Student: This site on a bacterial YjbQ family protein is crowded with arginines, spread over a helix and nearby loops, with an acidic tail alongside. How does an antibody Fv meet so much charge?

The target is: MESFTVDTPGRDGMVEITDRVAQAISRSARRGGVAQIFVMHTTAGLCVNENADPDVVHDLLKEFDRLFPWEQPFHRHAEGNTAAHAKAILTGNSIAVPLRRNGRLDLGTWQGIYLCEFDGPRTRTVKVVVLEEANDDKID

The starting Fv is: VH: EVKLEESGGGLVQPGGSMKLSCAASGFKFSNYVIDWVRQSPEKGLEWVAEIDKSNGDIAIHYAESVKGRFTVSRDDSKSSVYLQMNSLRAEDTGIYYCSGDNYDYWGQGTLVTVSA VL: QVVLTQSPGIMSASPGEKVTITCSASSSAGAVYWFQQKPGTSPKLWIYSTSKLASGVPARFRGSGSGTSYSLTISRMEAEDAATYYCQQKLLDTYTFGGGTKLEIK

A model of the two together, with the target as the first chain:
Amino acid sequence: MESFTVDTPGRDGMVEITDRVAQAISRSARRGGVAQIFVMHTTAGLCVNENADPDVVHDLLKEFDRLFPWEQPFHRHAEGNTAAHAKAILTGNSIAVPLRRNGRLDLGTWQGIYLCEFDGPRTRTVKVVVLEEANDDKID
Amino acid sequence: EVKLEESGGGLVQPGGSMKLSCAASGFKFSNYVIDWVRQSPEKGLEWVAEIDKSNGDIAIHYAESVKGRFTVSRDDSKSSVYLQMNSLRAEDTGIYYCSGDNYDYWGQGTLVTVSA
Amino acid sequence: QVVLTQSPGIMSASPGEKVTITCSASSSAGAVYWFQQKPGTSPKLWIYSTSKLASGVPARFRGSGSGTSYSLTISRMEAEDAATYYCQQKLLDTYTFGGGTKLEIK
Repeated sequence: MESFTVDTPGRDGMVEITDRVAQAISRSARRGGVAQIFVMHTTAGLCVNENADPDVVHDLLKEFDRLFPWEQPFHRHAEGNTAAHAKAILTGNSIAVPLRRNGRLDLGTWQGIYLCEFDGPRTRTVKVVVLEEANDDKID
Repeated sequence: EVKLEESGGGLVQPGGSMKLSCAASGFKFSNYVIDWVRQSPEKGLEWVAEIDKSNGDIAIHYAESVKGRFTVSRDDSKSSVYLQMNSLRAEDTGIYYCSGDNYDYWGQGTLVTVSA
Repeated sequence: QVVLTQSPGIMSASPGEKVTITCSASSSAGAVYWFQQKPGTSPKLWIYSTSKLASGVPARFRGSGSGTSYSLTISRMEAEDAATYYCQQKLLDTYTFGGGTKLEIK
């Protein structure tokens, strides 16, 4: 199991972590399988999304704010960050990414892995577990 | 027993073409990774290209030095992978190996000599 | 692309000596693979994922490192260990080998 940290720059943000995940799995994965990725927090999430156009990130953060305004009259949570918890639940705290037979992340050309910060700036912990496939293609 | 065998090497003039074959036996060709690696006295080992088949999906990658000139293809029914080499240069001279299953298996190599 | 620089290029060791071969990367490599090759034969995978020994590799071999600095160590040199050793990185879609280290027996 691999672990790393991400420093997030503001209250809301999406930080691409694809290369960090690739480095983490290279230390344990040689073959096909699944990379299970988990963020260790209740106000941050994970997703796979387009990494080619930064306007996608900008637009998505605005959509999240439209769905979950920071303040609502029914919020009772003492820390005042209920919107961050809601956004984190919506994106989820784990994703599974397939590994190719050569052990590399099986992502489409424009896909990146993002840590989604909803209550930053903070240091966030990401864990990666590799579940390898059995290699039974050999004929004896 | 898993075996890989390269064939198709020989002498060719600069600008010429050549097709190498890598024939596999002893394992299923349902999902696989095959790498082409070449070797010369001047450069040692040099990765050339990789083809992987993962859940029916094919991905092929090339070293920058061969992009646009070399093409990998396959015939899964013959358990074979091919390296088509076009616009050959003197620096392409070397022994060409195919290697399988993330370098667990290696062929004996086939010599390619590019010389005027 | 990541450039791998091996050191030394050639070395000799007596039986029983500790041997260390280094592989330096121009940027973080994540992990490296090591290959052994004897004259007239194909390369063999020797160490994978930086520190894991391939099948049949003697326990006197050890791989280590992280980031930009990696090494292969033989705790006690044996005559059969004389060979050329190559490191390789496989991060991203461009794979590169080091230039090799020729290890000779004294």

Tutor: Arginine can pair with carboxylates, donate hydrogen bonds or lie against rings, so there are several options. All structures here are modelled, and every verdict on binding is a prediction from a computed score, never a measurement. Numbering runs sequentially along each chain. Binder residues carry VH or VL, and unprefixed residues are the target's. Each candidate is built on, and compared with, the best design so far, the incumbent.

Student: What happens with VH Lys53Asp in CDR-H2 and VL Tyr95Asp in CDR-L3?

Tutor: The pair is a predicted loss. VL Asp95 forms a salt bridge with Arg104, where the tyrosine lay against it. VH position 53 only grazes Arg101 either way, but neighbouring VH Ser54 loses its contacts with Arg100 and Arg101. The new charge pair may not repay the lost packing, though neither mutation can be blamed alone.

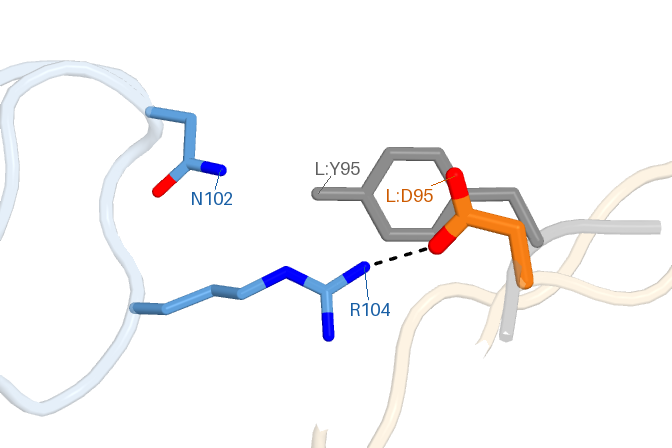
VL Tyr95Asp beside Asn102 and Arg104, with the old side chain gray, the new one orange and target residues blue. Throughout, dashed lines are the polar contacts of just the one model drawn; a bond that most other predictions lack is treated as absent in the text.

Student: And VH Ser30Asn, in CDR-H1?

Tutor: The score is essentially level. Neither small polar side chain holds a steady target contact in this comparison. VH Tyr105 picks up packing with Lys138, but the starting design remains the incumbent.

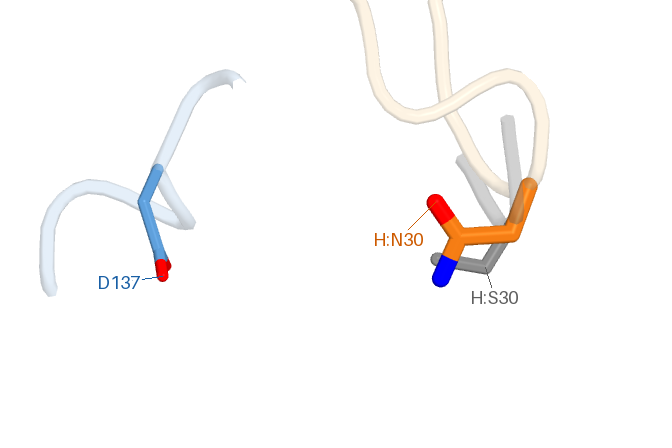
VH Ser30Asn with the target's Asp137.

Student: How about VH Asn102Trp with VH Asp104Tyr, in CDR-H3?

Tutor: That is a large predicted loss. VH Asn102 hydrogen-bonds to the backbones of Arg30 and Arg101, while VH Asp104 forms salt bridges with Arg30 and Arg31. With the aromatics, the model cannot place the antibody reliably, so there are no new contacts to read. Bulk and lost charge are both plausible causes.

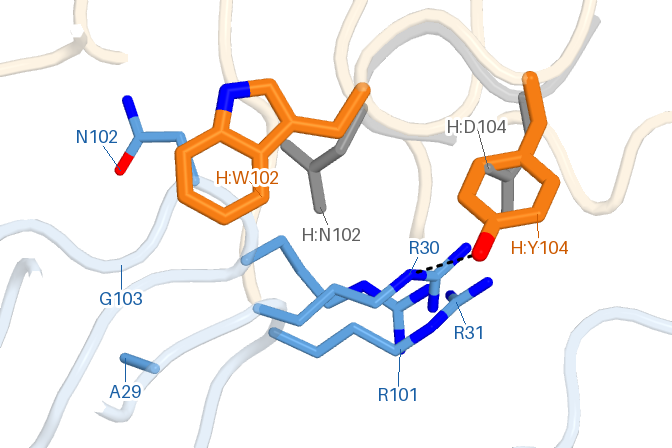
VH Asn102Trp and VH Asp104Tyr amid the target's Arg30, Arg31, Arg101 and Asn102.

Student: What about VH Asp52Glu in CDR-H2 with VL Lys90Arg in CDR-L3?

Tutor: Together they are predicted to strengthen binding, and both carry forward. VH Glu52 keeps the aspartate's salt bridge and packing with Arg100, and its longer side chain also rests against Asn102. VL Arg90 brushes Arg30, Asn102 and Arg104, where lysine brushed only Asn102. Elsewhere, VL Ser49 gains packing with Arg27. Extra reach with unchanged charge may help, but the credit belongs to the pair.

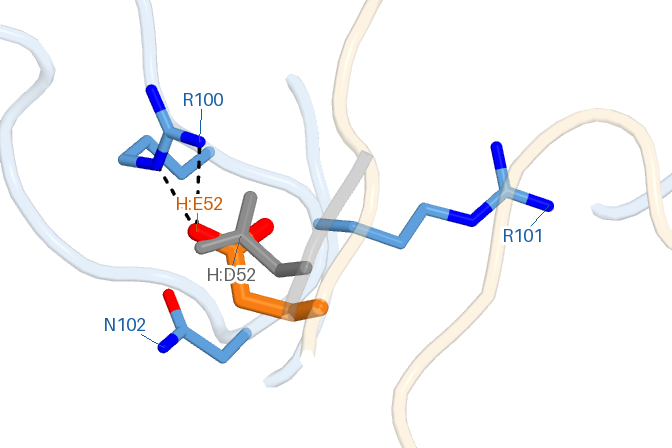
VH Asp52Glu with the target's Arg100, Arg101 and Asn102.

Student: How does VL Leu92Tyr, in CDR-L3, fare?

Tutor: It is superior by the score and becomes the incumbent. Leucine offered a backbone hydrogen bond to Arg104. Tyrosine retains that, lies against Asp19 on the helix and hydrogen-bonds to it. A ring tipped with a hydroxyl probably suits this acidic spot better than a pure hydrocarbon, even though VL Leu91 loses its own backbone bond to Arg104.

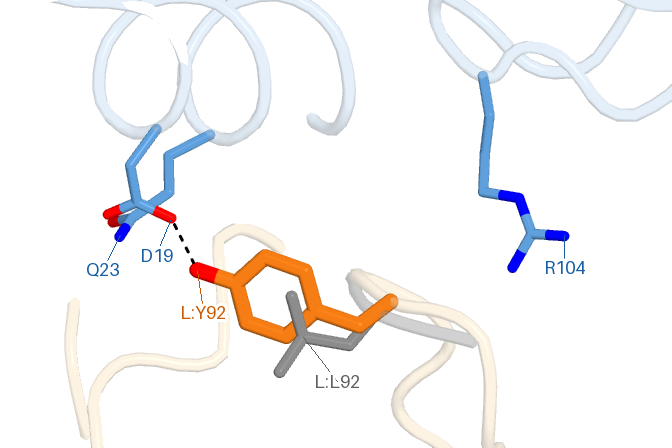
VL Leu92Tyr with the target's Asp19, Gln23 and Arg104.

Student: And VH Tyr32Thr in CDR-H1 with VL Ser28Tyr in CDR-L1?

Tutor: This candidate is inferior by the score. VH Thr32 gives up the tyrosine's faint contact with Arg101. VL Tyr28 trades serine's hydrogen bond to Gln23 for packing, and VL Ala31 comes away from Ser26 and Arg27. VH Asp101 also ends up near the like-charged Asp137. The larger VL residue may unseat its loop from the helix, but the VH mutation could contribute too.

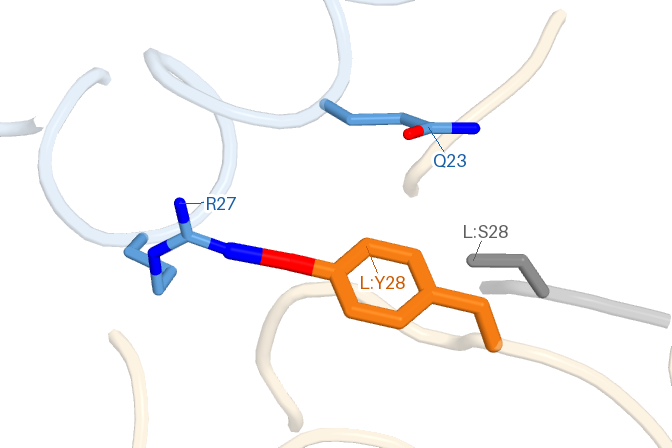
VL Ser28Tyr with the target's Gln23 and Arg27.

Student: What does VL Thr94Pro do in CDR-L3?

Tutor: It brings a predicted gain and is kept. Neither residue steadily touches the target, so direct contacts cannot explain it. Elsewhere, VH Phe27 settles against Asp137, and backbone hydrogen bonds form from VH Asp101 to Arg30 and from VL Ser28 to Gln23, while that from VL Tyr92 to Arg104 drops out. Proline restricts the backbone and may hold the loop in a useful shape.

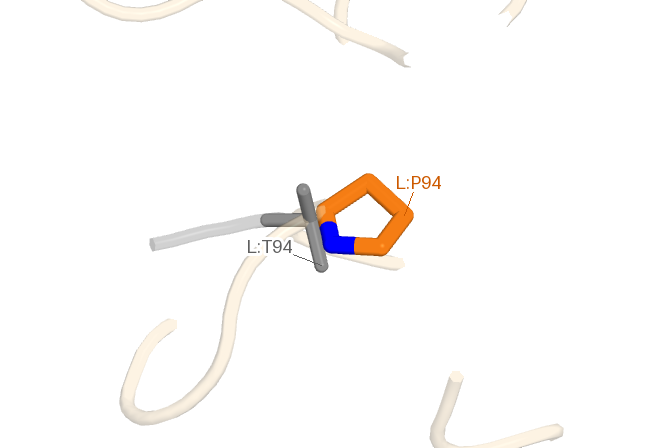
VL Thr94Pro, with no target residue near enough to be drawn.

Student: How about VL Ser49Glu in CDR-L2 with VL Arg90His in CDR-L3?

Tutor: They are predicted to weaken binding. VL Ser49 hydrogen-bonds to the Ser26 backbone and lies against Arg27. Glutamate keeps that packing, adds Ser28 and bonds to the Arg30 backbone instead, yet forms no salt bridge. VL Arg90, which in the incumbent hydrogen-bonds to the Asn102 backbone, gives way to a shorter histidine that merely skims Arg104. VH Asp101 also loses its bonds to Arg30 and Asn135. Either mutation could be responsible.

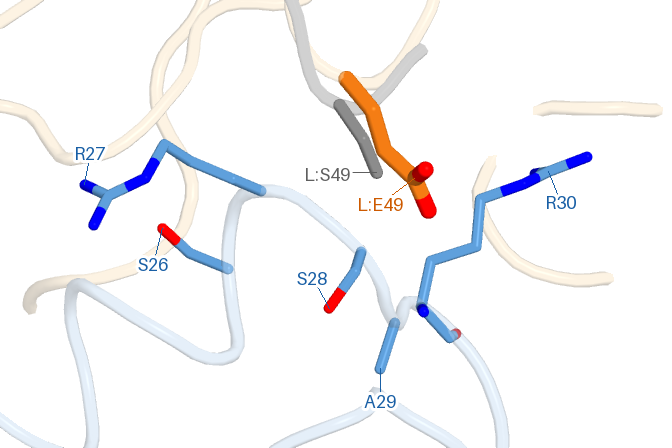
VL Ser49Glu beside the target stretch from Ser26 to Arg30.

Student: And VH Asp101Ser in CDR-H3 with VL Ala31Asp in CDR-L1?

Tutor: No real change is predicted, so the incumbent stays. VH Ser101 gives up the salt bridge with Arg31 and the bonds to Arg30 and Asn135, but touches and hydrogen-bonds to Asp137. VL Asp31 rests against Ser26 and Arg27 as alanine did. The new contacts may offset the old, or the mutations may cancel each other.

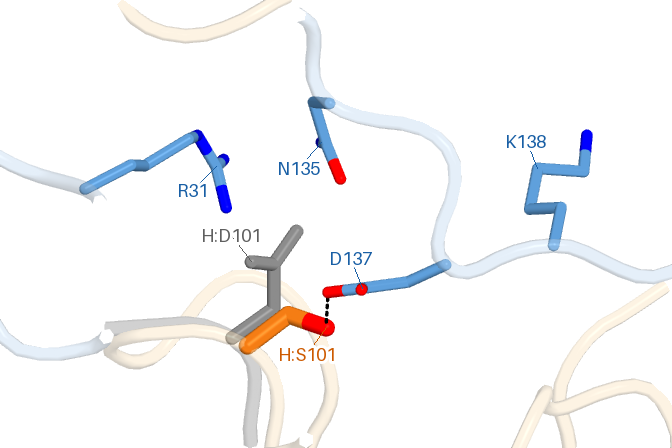
VH Asp101Ser with the target's Arg31, Asn135, Asp137 and Lys138.

Student: What about VH Ser54Asp, in CDR-H2?

Tutor: A predicted loss follows. Serine lies against Arg100 and hydrogen-bonds to the Arg101 backbone. Aspartate only packs against Arg101, with no salt bridge, and VH Asp57 loses its backbone bond to Arg100. This spot seems to need a hydrogen-bond donor, which a carboxylate is not, and another acid may repel VH Glu52 and VH Asp57.

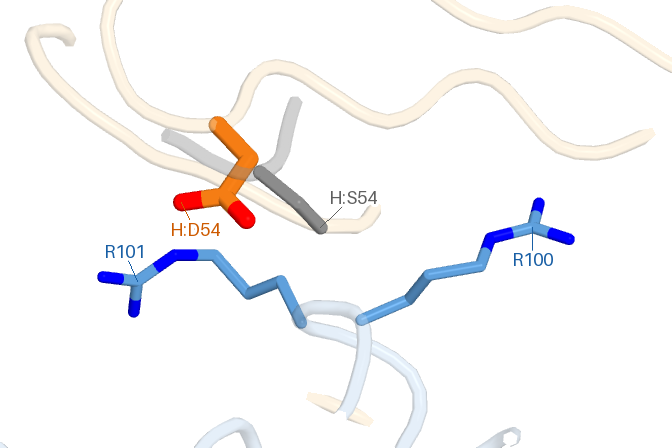
VH Ser54Asp with the target's Arg100 and Arg101.

Student: How does VH Asn31Gln, in CDR-H1, compare?

Tutor: It scores about the same. Asparagine rests against Arg101, whereas the longer amide only brushes Arg101, Glu133 and Asp137, and VH Phe27 loses its contact with Asp137. That packing seems to matter little, and the mutation is not kept.

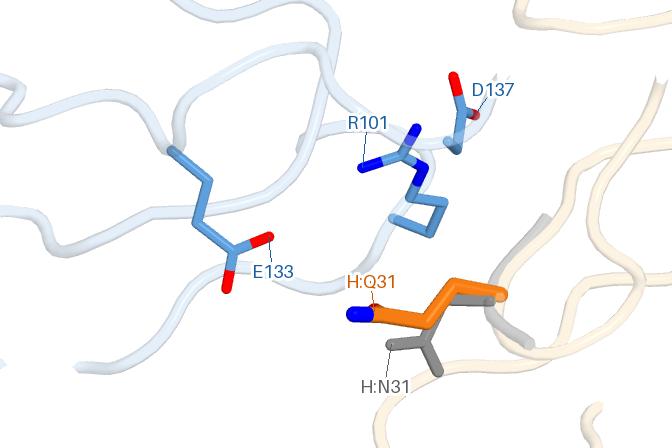
VH Asn31Gln with the target's Arg101, Glu133 and Asp137.

Student: And VL Gly30Asp, in CDR-L1?

Tutor: It is far inferior by the score. Glycine sits lightly beside Gln23, Ser26 and Arg27. Aspartate presses against Gln23 without pairing with Arg27, while VL Ser28 loses its hydrogen bonds to Gln23 and VH Asp101 its bond to Asn135. There may be little room for a side chain here, or the loop may need glycine's backbone freedom.

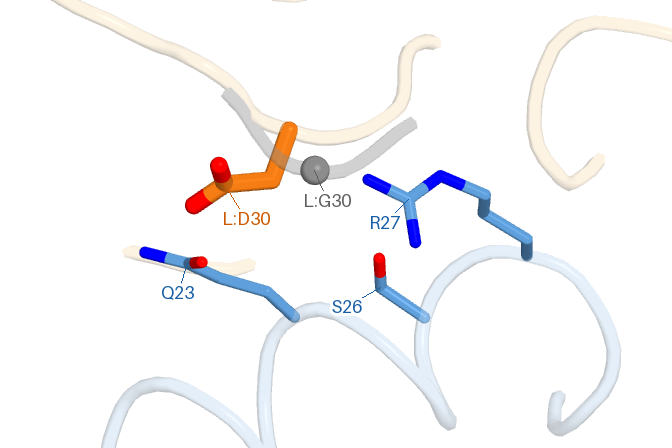
VL Gly30Asp with the target's Gln23, Ser26 and Arg27.

Student: What of VH Phe27Tyr, in CDR-H1?

Tutor: Predicted binding holds steady. Both rings lie against Asp137, and the added hydroxyl finds no target partner. The incumbent keeps phenylalanine.

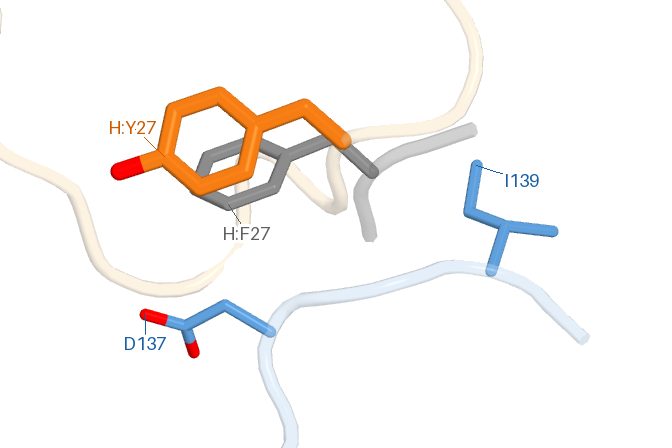
VH Phe27Tyr with the target's Asp137 and Ile139.

Student: And VH Glu52Tyr with VH Ser54Gln, both in CDR-H2?

Tutor: The combination is predicted to weaken binding. VH Tyr52 hydrogen-bonds to Arg100 and Asn102 and extends its packing to Arg101, but the salt bridge with Arg100 disappears. VH Gln54 preserves serine's contacts. Although VH Asn31 gains hydrogen bonds, VH Gly26 loses its backbone pairing with Ile139, and VH Asp57 its backbone bond to Arg100. The missing charge is a likely cause, though it is not tested alone.

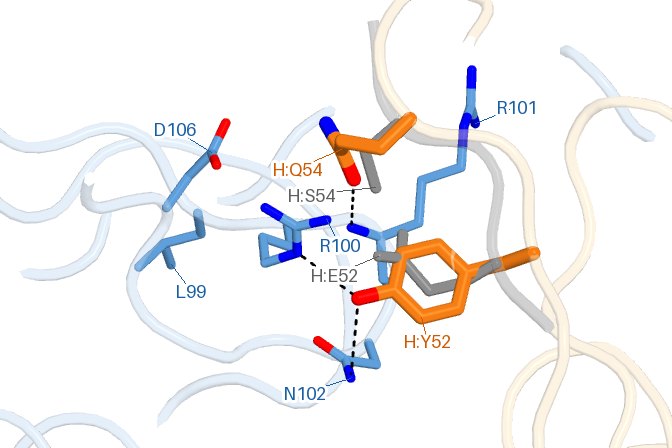
VH Glu52Tyr and VH Ser54Gln with the target's Arg100, Arg101, Asn102 and Asp106.

Student: Which design comes out best?

Tutor: The one carrying VH Asp52Glu, VL Lys90Arg, VL Leu92Tyr and VL Thr94Pro. It is far superior to the start by the score, with a confidently modelled interface.

Its sequence is: VH: EVKLEESGGGLVQPGGSMKLSCAASGFKFSNYVIDWVRQSPEKGLEWVAEIEKSNGDIAIHYAESVKGRFTVSRDDSKSSVYLQMNSLRAEDTGIYYCSGDNYDYWGQGTLVTVSA VL: QVVLTQSPGIMSASPGEKVTITCSASSSAGAVYWFQQKPGTSPKLWIYSTSKLASGVPARFRGSGSGTSYSLTISRMEAEDAATYYCQQRLYDPYTFGGGTKLEIK

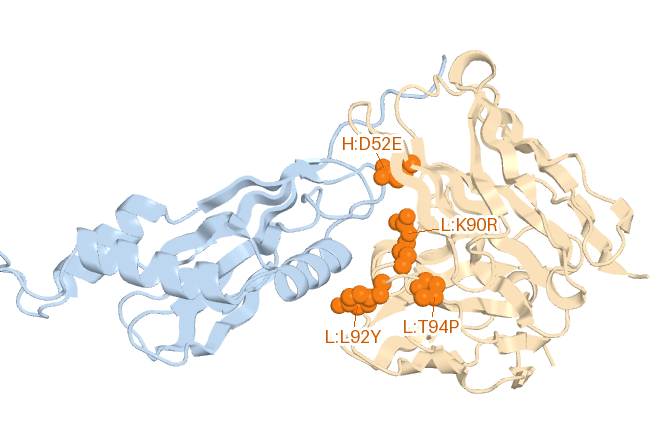
The whole final complex, target pale blue and binder pale orange, with side chains that differ from the start as orange spheres.

Student: So what does this target want from a binder?

Tutor: The predictions favor acids placed where they actually pair with arginines: VH Glu52 with Arg100, VH Asp104 with Arg30 and Arg31, and VL Asp93 with Arg104. Between the target loops, they favor the compact, polar VH Asn102 and the long VL Arg90, both bonding to target backbone. At VH position 54 they favor a neutral donor. CDR-H1 holds the tail through backbone bonds and tolerates the conservative swaps tried.

Along the helix, they favor small residues at VL positions 28 and 30, and tyrosine at VL position 92 to reach Asp19, with proline nearby at VL position 94. They disfavor putting aromatics at VH positions 102 and 104 together, and adding acids simply because arginines are close, especially at VH position 54 or in place of VL Gly30.